Designing a minibinder for an MltR family regulator

The target, an MltR family DNA-binding transcriptional regulator from Bradyrhizobium, poses a problem of mixed chemistry. Its largely helical site sets aromatic and aliphatic side chains among charged ones, so a binder must cover greasy surface while accommodating nearby charges. Every structure and binding effect described here is a computational prediction, and none is a laboratory measurement.

Target sequence: MSKKSFLERWAKFRDEIWETDPHYRGFMATLTELNETDRGVALVATSFLDTLMGDTIAAFLVENSSAEKLLAGFNAPLGSLSTRIAACRALGLITDEEAKQSESFRKVRNEFAHRIEVTFENGKVKDLCNNLSVPESVKDANARAKFAKASMLLLSAC

Starting binder, 76 residues in three helices: PDVEFAEALRDKLEDLVEEGKDGMPEDIKEKLEEARDALEFAKSVDDELHEEIVIDVTAILINLRRRFREWRRKNR

A model of the two together, with the target as the first chain:
């Protein structure tokens, strides 16, 4: 198959899938976009992690209104990232290391959510990112790159 | 994301699909084959096109995993 012919087939297939769930493409593009702000990366990655952890718990639960009420709505017991991390770990859906990584992500998000002038190079955020468990290939990368790689590893766990 | 990450995700999902073969929506298998073809093609191209395909395939694989999990939950 020619390079051009494959690309045309691929584009049609991709567009068909994106019509049903465009958030995943947008999230992935944001994580890899060099021009995206540090705050944008931190908030979008954490929001996607929250969503995927909720989906992971939902897949574990039976499908009924009681399960839905645990995950969504006012004061839902498993409606926040912190409670979802705890539930995923308690149910054995993620490892201790993945739970620790997810908590670091939550802390990074909190810094960006509560402070006006924050980047991945600022004190606490930089320390959190430098302590993330990342592959050897990015061990010497900057804090933003470590955060982005660690988020992809967590997405694969959920 | 890189090709190795996307291939690991694809392999894990393919294993899950083989376990749940009976009654599974056949289009998930077809979409996994398209993702496989795209990753092989990405290995033959460079630069921005390589990165674009890998990003798109990774997102598609995460979406397919969610659809598979929803199907499995409904068929308990």
């Amino acid at each position: 198959m020619s390079k051009k012919s494959f690309l045309e087939r691929w584009a049609k297939f991709r567009d068909e899938i994106w019509e049903t769930d465009p958030h995943y493409r947008g999230f992935m593009a944001t994580l890899t976009e060099l021009n995206e702000t540090d705050r944008g990366v931190a908030l979008v990655a954490t929001s996607f992690l929250d969503t995927l952890m909720g989906d992971t718990i939902a897949a574990f639960l039976v499908e009924n209104s009681s399960a839905e009420k645990l995950l969504a709505g006012f004061n839902a017991p498993l409606g926040s990232l912190s409670t979802r991390i705890a539930a995923c770990r308690a149910l054995g859906l993620i490892t201790d290391e993945e739970a620790k990584q997810s908590e670091s992500f939550r802390k990074v998000r909190n810094e960006f959510a509560h402070r006006i002038e924050v980047t991945f190079e600022n004190g606490k955020v930089k320390d959190l990112c430098n302590n993330l468990s990342v592959p050897e290939s990015v061990k010497d990368a900057n804090a933003r790159a470590k955060f982005a790689k660690a988020s992809m590893l967590l997405l694969s766990a959920c | 994301p890189d090709v190795e990450f996307a291939e690991a995700l694809r392999d894990k999902l393919e294993d899950l699909v083989e376990e749940g073969k009976d009654g599974m929506p056949e289009d998930i298998k077809e979409k996994l084959e398209e993702a496989r073809d795209a990753l092989e093609f990405a290995k033959s191209v460079d630069d921005e096109l390589h990165e674009e395909i890998v990003i798109d395939v990774t997102a598609i694989l995460i979406n397919l995993r969610r659809r598979f999990r929803e199907w499995r939950r409904k068929n308990r």

Each trial makes substitutions in the parent sequence, the best binder so far, and is compared with it.

Trial 1. D37Q, R65I, R69M and R73K alter four charged residues. D37 forms a salt bridge with target R9, R65 and R69 hydrogen-bond to backbone near the target's C-terminus, and R73 lies against target A59 and E63. Predicted binding is about unchanged, and the parent sequence stays. The salt bridge goes, I65 rests on target S156, and K73 takes over a bond to the backbone of target C158. Gains may offset losses.

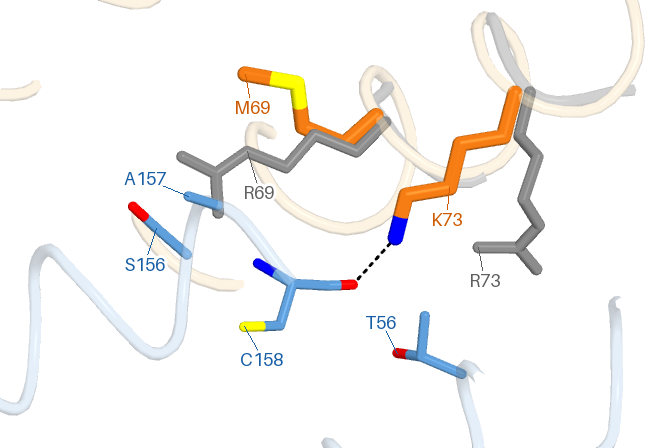
R73K and R69M near target T56, S156, A157 and C158, with old side chains gray, new ones orange and target residues blue. Here and below, any dashes link polar atoms that lie close in one sampled model; the discussion ignores those that don't recur across predictions.

Trial 2. E34D, R65Q, R66P and R67P come together. E34 pairs with target R9, R65 bonds to target backbone, R66 engages target D21 and Y24, and R67 bonds to target T20. The variant is expected to be a weaker binder and is dropped. No reliable bound arrangement emerges. Consecutive prolines could disrupt helix 3, but their effect is not isolated.

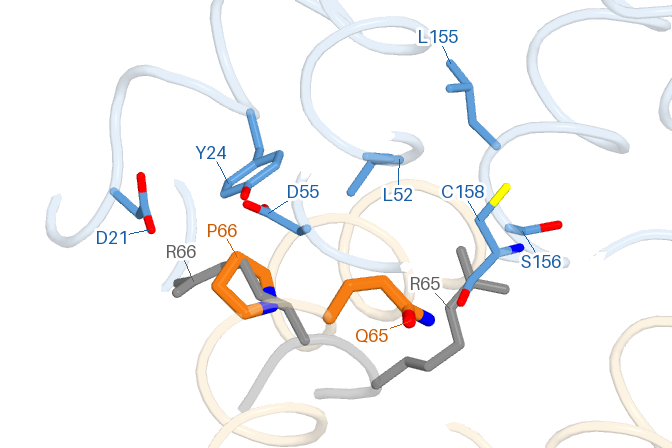
R65Q and R66P near target D21, Y24, D55 and S156.

Trial 3. E34D is tested alone, shortening the helix 2 glutamate that pairs with target R9 and leans on target F13. This is a poorer predicted binder, again with no dependable placement. Aspartate keeps the charge, so the loss probably reflects its shorter reach or lower helix propensity.

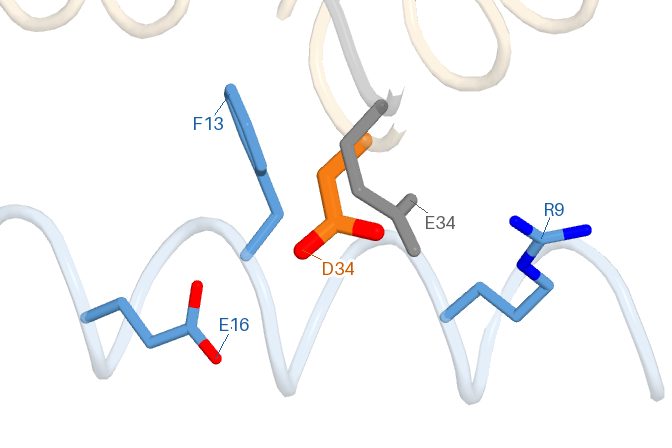
E34D beside target R9, F13 and E16.

Trial 4. I60V trims a helix 3 side chain nestled among target W10, F13, I17 and W18. The variant is expected to bind about as well, and the parent sequence stands. Valine loses W18 but keeps the other three, apparently enough for this hydrophobic patch.

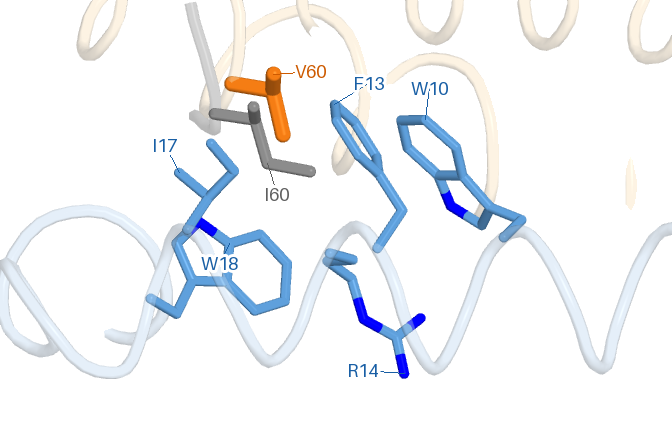
I60V among target W10, F13, I17 and W18.

Trial 5. F41L replaces the helix 2 ring that covers target K3, F6 and L7. A weaker binder is expected, and the substitution is discarded. The model cannot place the variant with confidence. Leucine may offer too little flat surface to cover these residues.

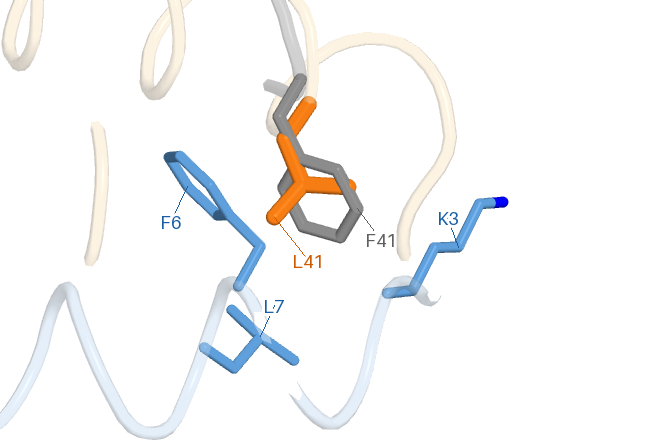
F41L beside target K3, F6 and L7.

Trial 6. L49E puts a charge on helix 3 where leucine touches target L7. The result is a far better predicted binder and becomes the parent sequence. E49 forms a salt bridge with target K3, while binder F5 shifts onto target P135, K149 and L153. Pairing with the lysine is probably worth more than the lone hydrophobic contact it replaces.

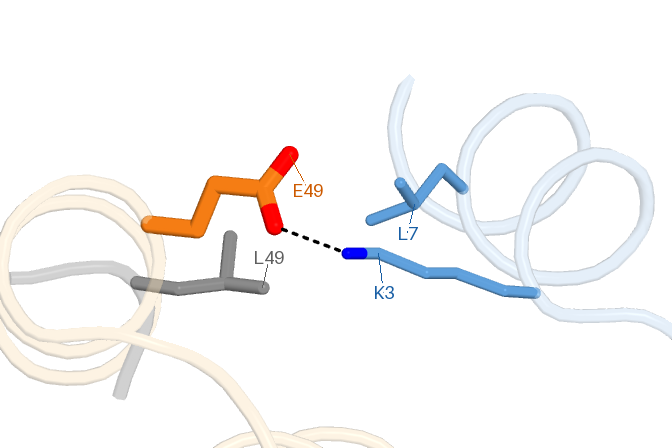
L49E beside target K3 and L7.

Trial 7. L9P, E49D, I55W and R67S are combined. L9 grazes target L153, E49 pairs with target K3, I55 sits on target M28 and T32, and R67 now pairs with target D21. The combination is expected to be a weaker binder and is set aside. D49 keeps its salt bridge and W55 reaches target L31, A148 and M152, but S67 loses contact and the binder shifts. The bulky ring or the proline in helix 1 could be responsible.

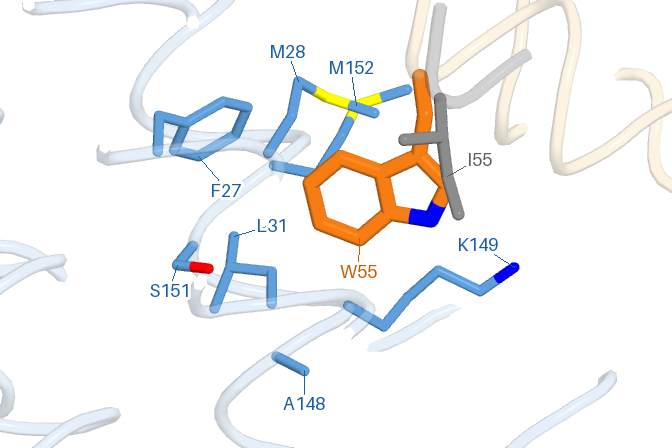
I55W near target M28, L31, A148 and M152.

Trial 8. N63L changes a helix 3 residue that hydrogen-bonds to target D21 and touches target Y24. Predicted binding holds level, so the parent sequence is retained. Leucine lies against both residues, suggesting that nonpolar contact can stand in for the hydrogen bond.

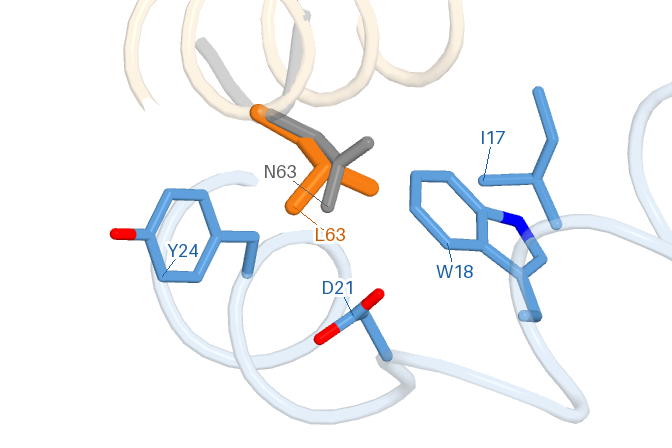
N63L near target I17, W18, D21 and Y24.

Trial 9. E70L replaces a glutamate late in helix 3 that rests on target A59. The variant is a poorer predicted binder and is not kept. Leucine only brushes target T56 and A59, and a backbone hydrogen bond between binder R66 and target S156 disappears. The position may be too exposed to reward a greasy side chain.

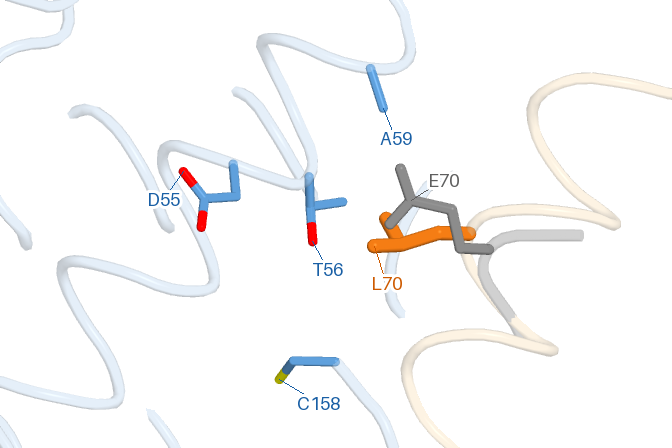
E70L near target D55, T56, A59 and C158.

Trial 10. E4D, D37E, N63L and K74R are made together. E4 and K74 only skim target S137 and A59, respectively, D37 pairs with target R9, and N63 bonds to target D21. This variant is expected to be a stronger binder, and all four substitutions enter the parent sequence. E37 keeps the salt bridge, L63 lies on target D21 and Y24, and D4 and R74 have no lasting contact. Binder R66 gains a bond to the backbone of target C158. N63L alone was neutral, and no single substitution can be credited.

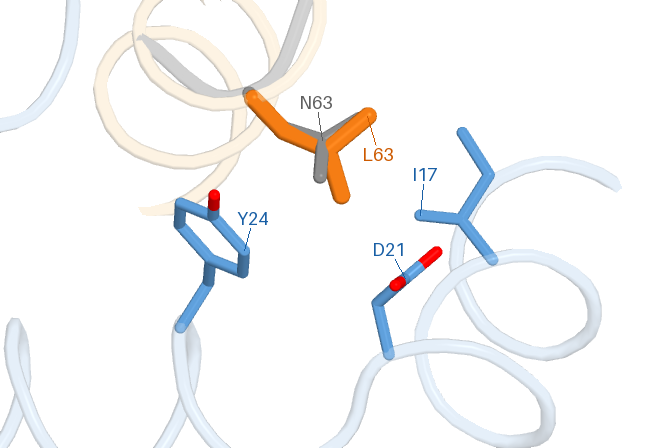
N63L beside target I17, D21 and Y24.

Trial 11. K31M removes the charge from a helix 2 residue lying on target F13. The variant is neither a better nor a poorer predicted binder, and lysine stays. Methionine touches target I17 as well as F13, but lysine's hydrocarbon stem probably does the job already.

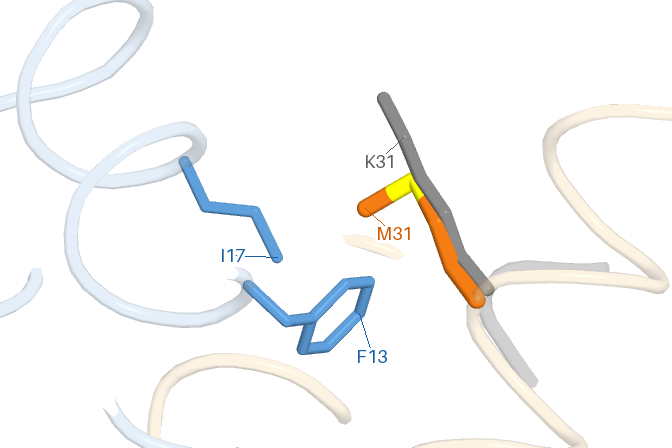
K31M beside target F13 and I17.

Trial 12. D56E lengthens the helix 3 aspartate that pairs with target R14 and fits against target W18. The variant is expected to be a far weaker binder and is rejected. Glutamate keeps the salt bridge and bonds to target W10, but leaves W18. Binder D2 and F5 also lose their contacts with target K149. One extra methylene in this snug spot may disturb how the whole binder sits.

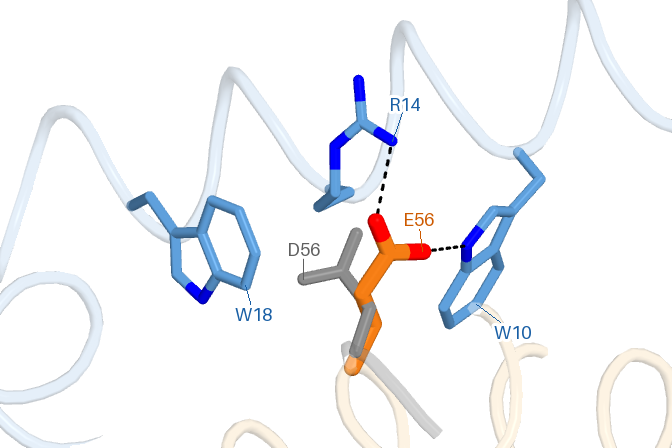
D56E among target W10, R14 and W18.

Trial 13. F5M, A38F, I55V and R65K span all three helices. F5 covers target P135, K149, M152 and L153, A38 faces target F6 and W10, I55 touches target M28 and T32, and R65 bonds to target S156. This is a far poorer predicted binder, and the parent sequence stays. M5 loses P135, V55 loses M28, K65 bonds to target backbone, and F38 adds target R9 and F13. Binder D56 loses its salt bridge with target R14. Crowding by F38 is plausible, though not isolated.

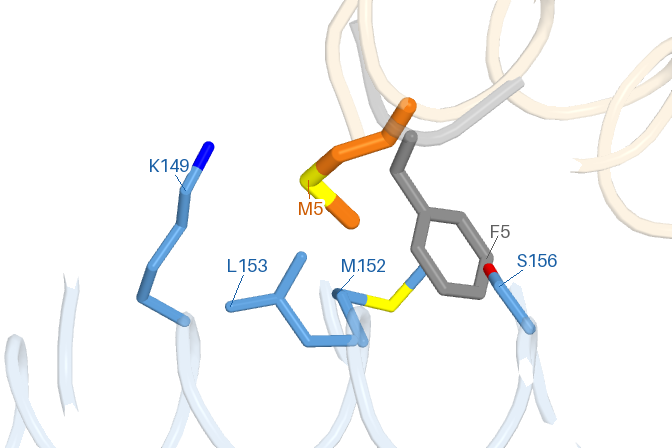
F5M near target K149, M152, L153 and S156.

Trial 14. R67E reverses the charge of the helix 3 arginine paired with target D21. A far stronger binder is expected, and it becomes the parent sequence. E67 has no persistent target contact, while distant binder residues D2 and D4 gain hydrogen bonds to target S137. The local contacts do not explain the gain. Glutamate might stabilize this arginine-rich stretch of helix.

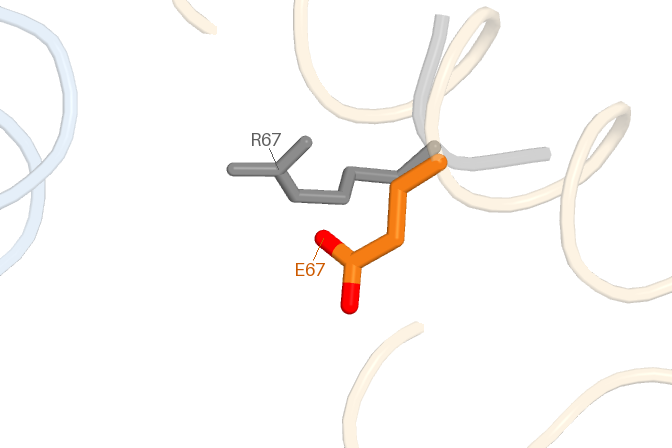
R67E, with no target residue close enough to be drawn.

Trial 15. R66E reverses the neighboring arginine, which lies on target Y24 and hydrogen-bonds to it. The result is a far poorer predicted binder and is discarded. E66 still touches Y24, but loses the hydrogen bond and brings its charge close to target D55. Repulsion is a likely cause, and the binder's bonds to target S137 vanish too.

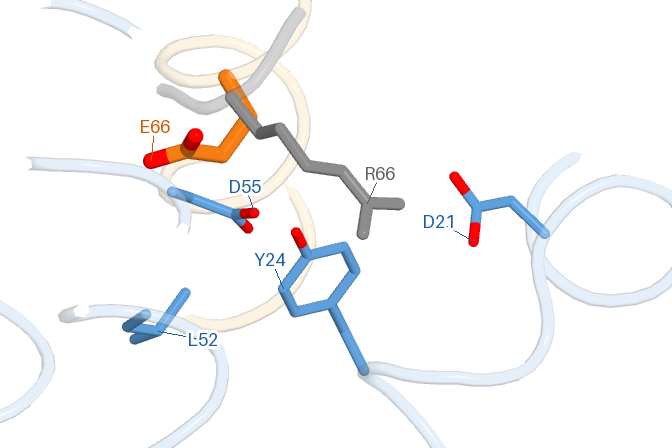
R66E near target D21, Y24, L52 and D55.

Trial 16. D4N, F41I, E51K and L61K are combined. D4 bonds to the backbone of target S137, F41 covers target K3, F6 and L7, E51 pairs with target K149, and L61 rests on target S156. The variant is expected to be a weaker binder and is not adopted. N4 loses its bond, I41 keeps all three neighbors, and K51 and K61 turn to target backbone at T32 and at S156 and C158, respectively. The lost ring or salt bridge may matter, but their effects cannot be separated.

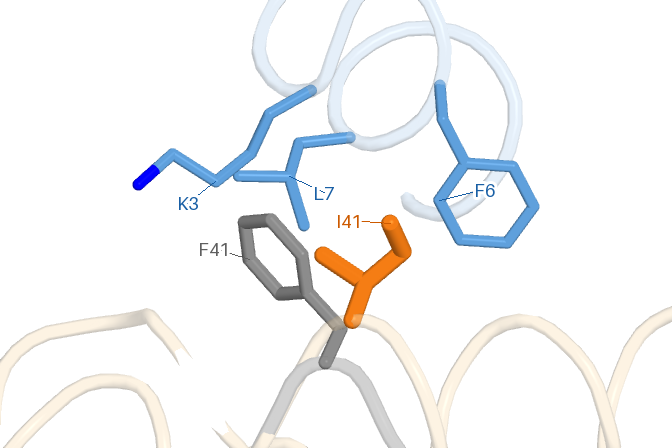
F41I beside target K3, F6 and L7.

The best design comes from trial 14 and carries E4D, D37E, L49E, N63L, R67E and K74R. It is a far better predicted binder than the start, with a confidently modelled interface.

Final binder: PDVDFAEALRDKLEDLVEEGKDGMPEDIKEKLEEAREALEFAKSVDDEEHEEIVIDVTAILILLRREFREWRRRNR

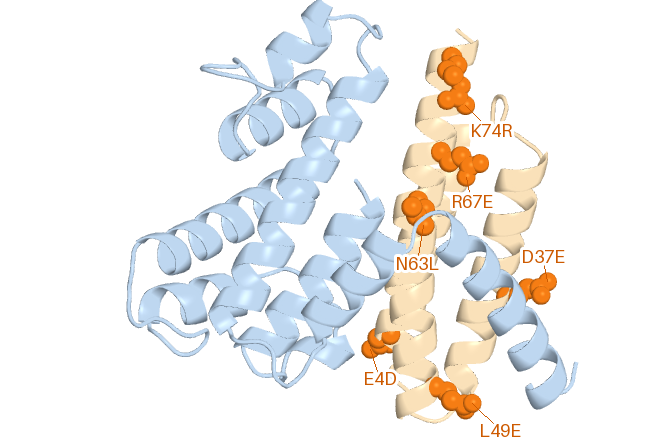
The final complex, with the target pale blue, the binder pale orange and side chains that differ from the start shown as orange spheres.

The predictions favor a hydrophobic center bordered by well-placed charges. Binder A38, V57, A59 and I60 cover the target's aromatic patch around W10 and W18, while I55 meets target M28 and F5 meets target M152 and L153. Binder position 41 prefers phenylalanine to leucine, whereas 60 tolerates valine, 31 methionine and 63 leucine.

Among the binder's charged positions, the predictions favor glutamate at 49 for target K3, glutamate at 34 for target R9, the shorter aspartate at 56 for target R14, and arginine at 66 by target Y24 and D55. Glutamate is also favored at 67, despite making no steady contact. They argue against swapping the acids' lengths at 34 or 56, placing glutamate at 66 or putting leucine at 70. Helical prolines and bulky rings at 38 or 55 are suspect, though seen only alongside other substitutions.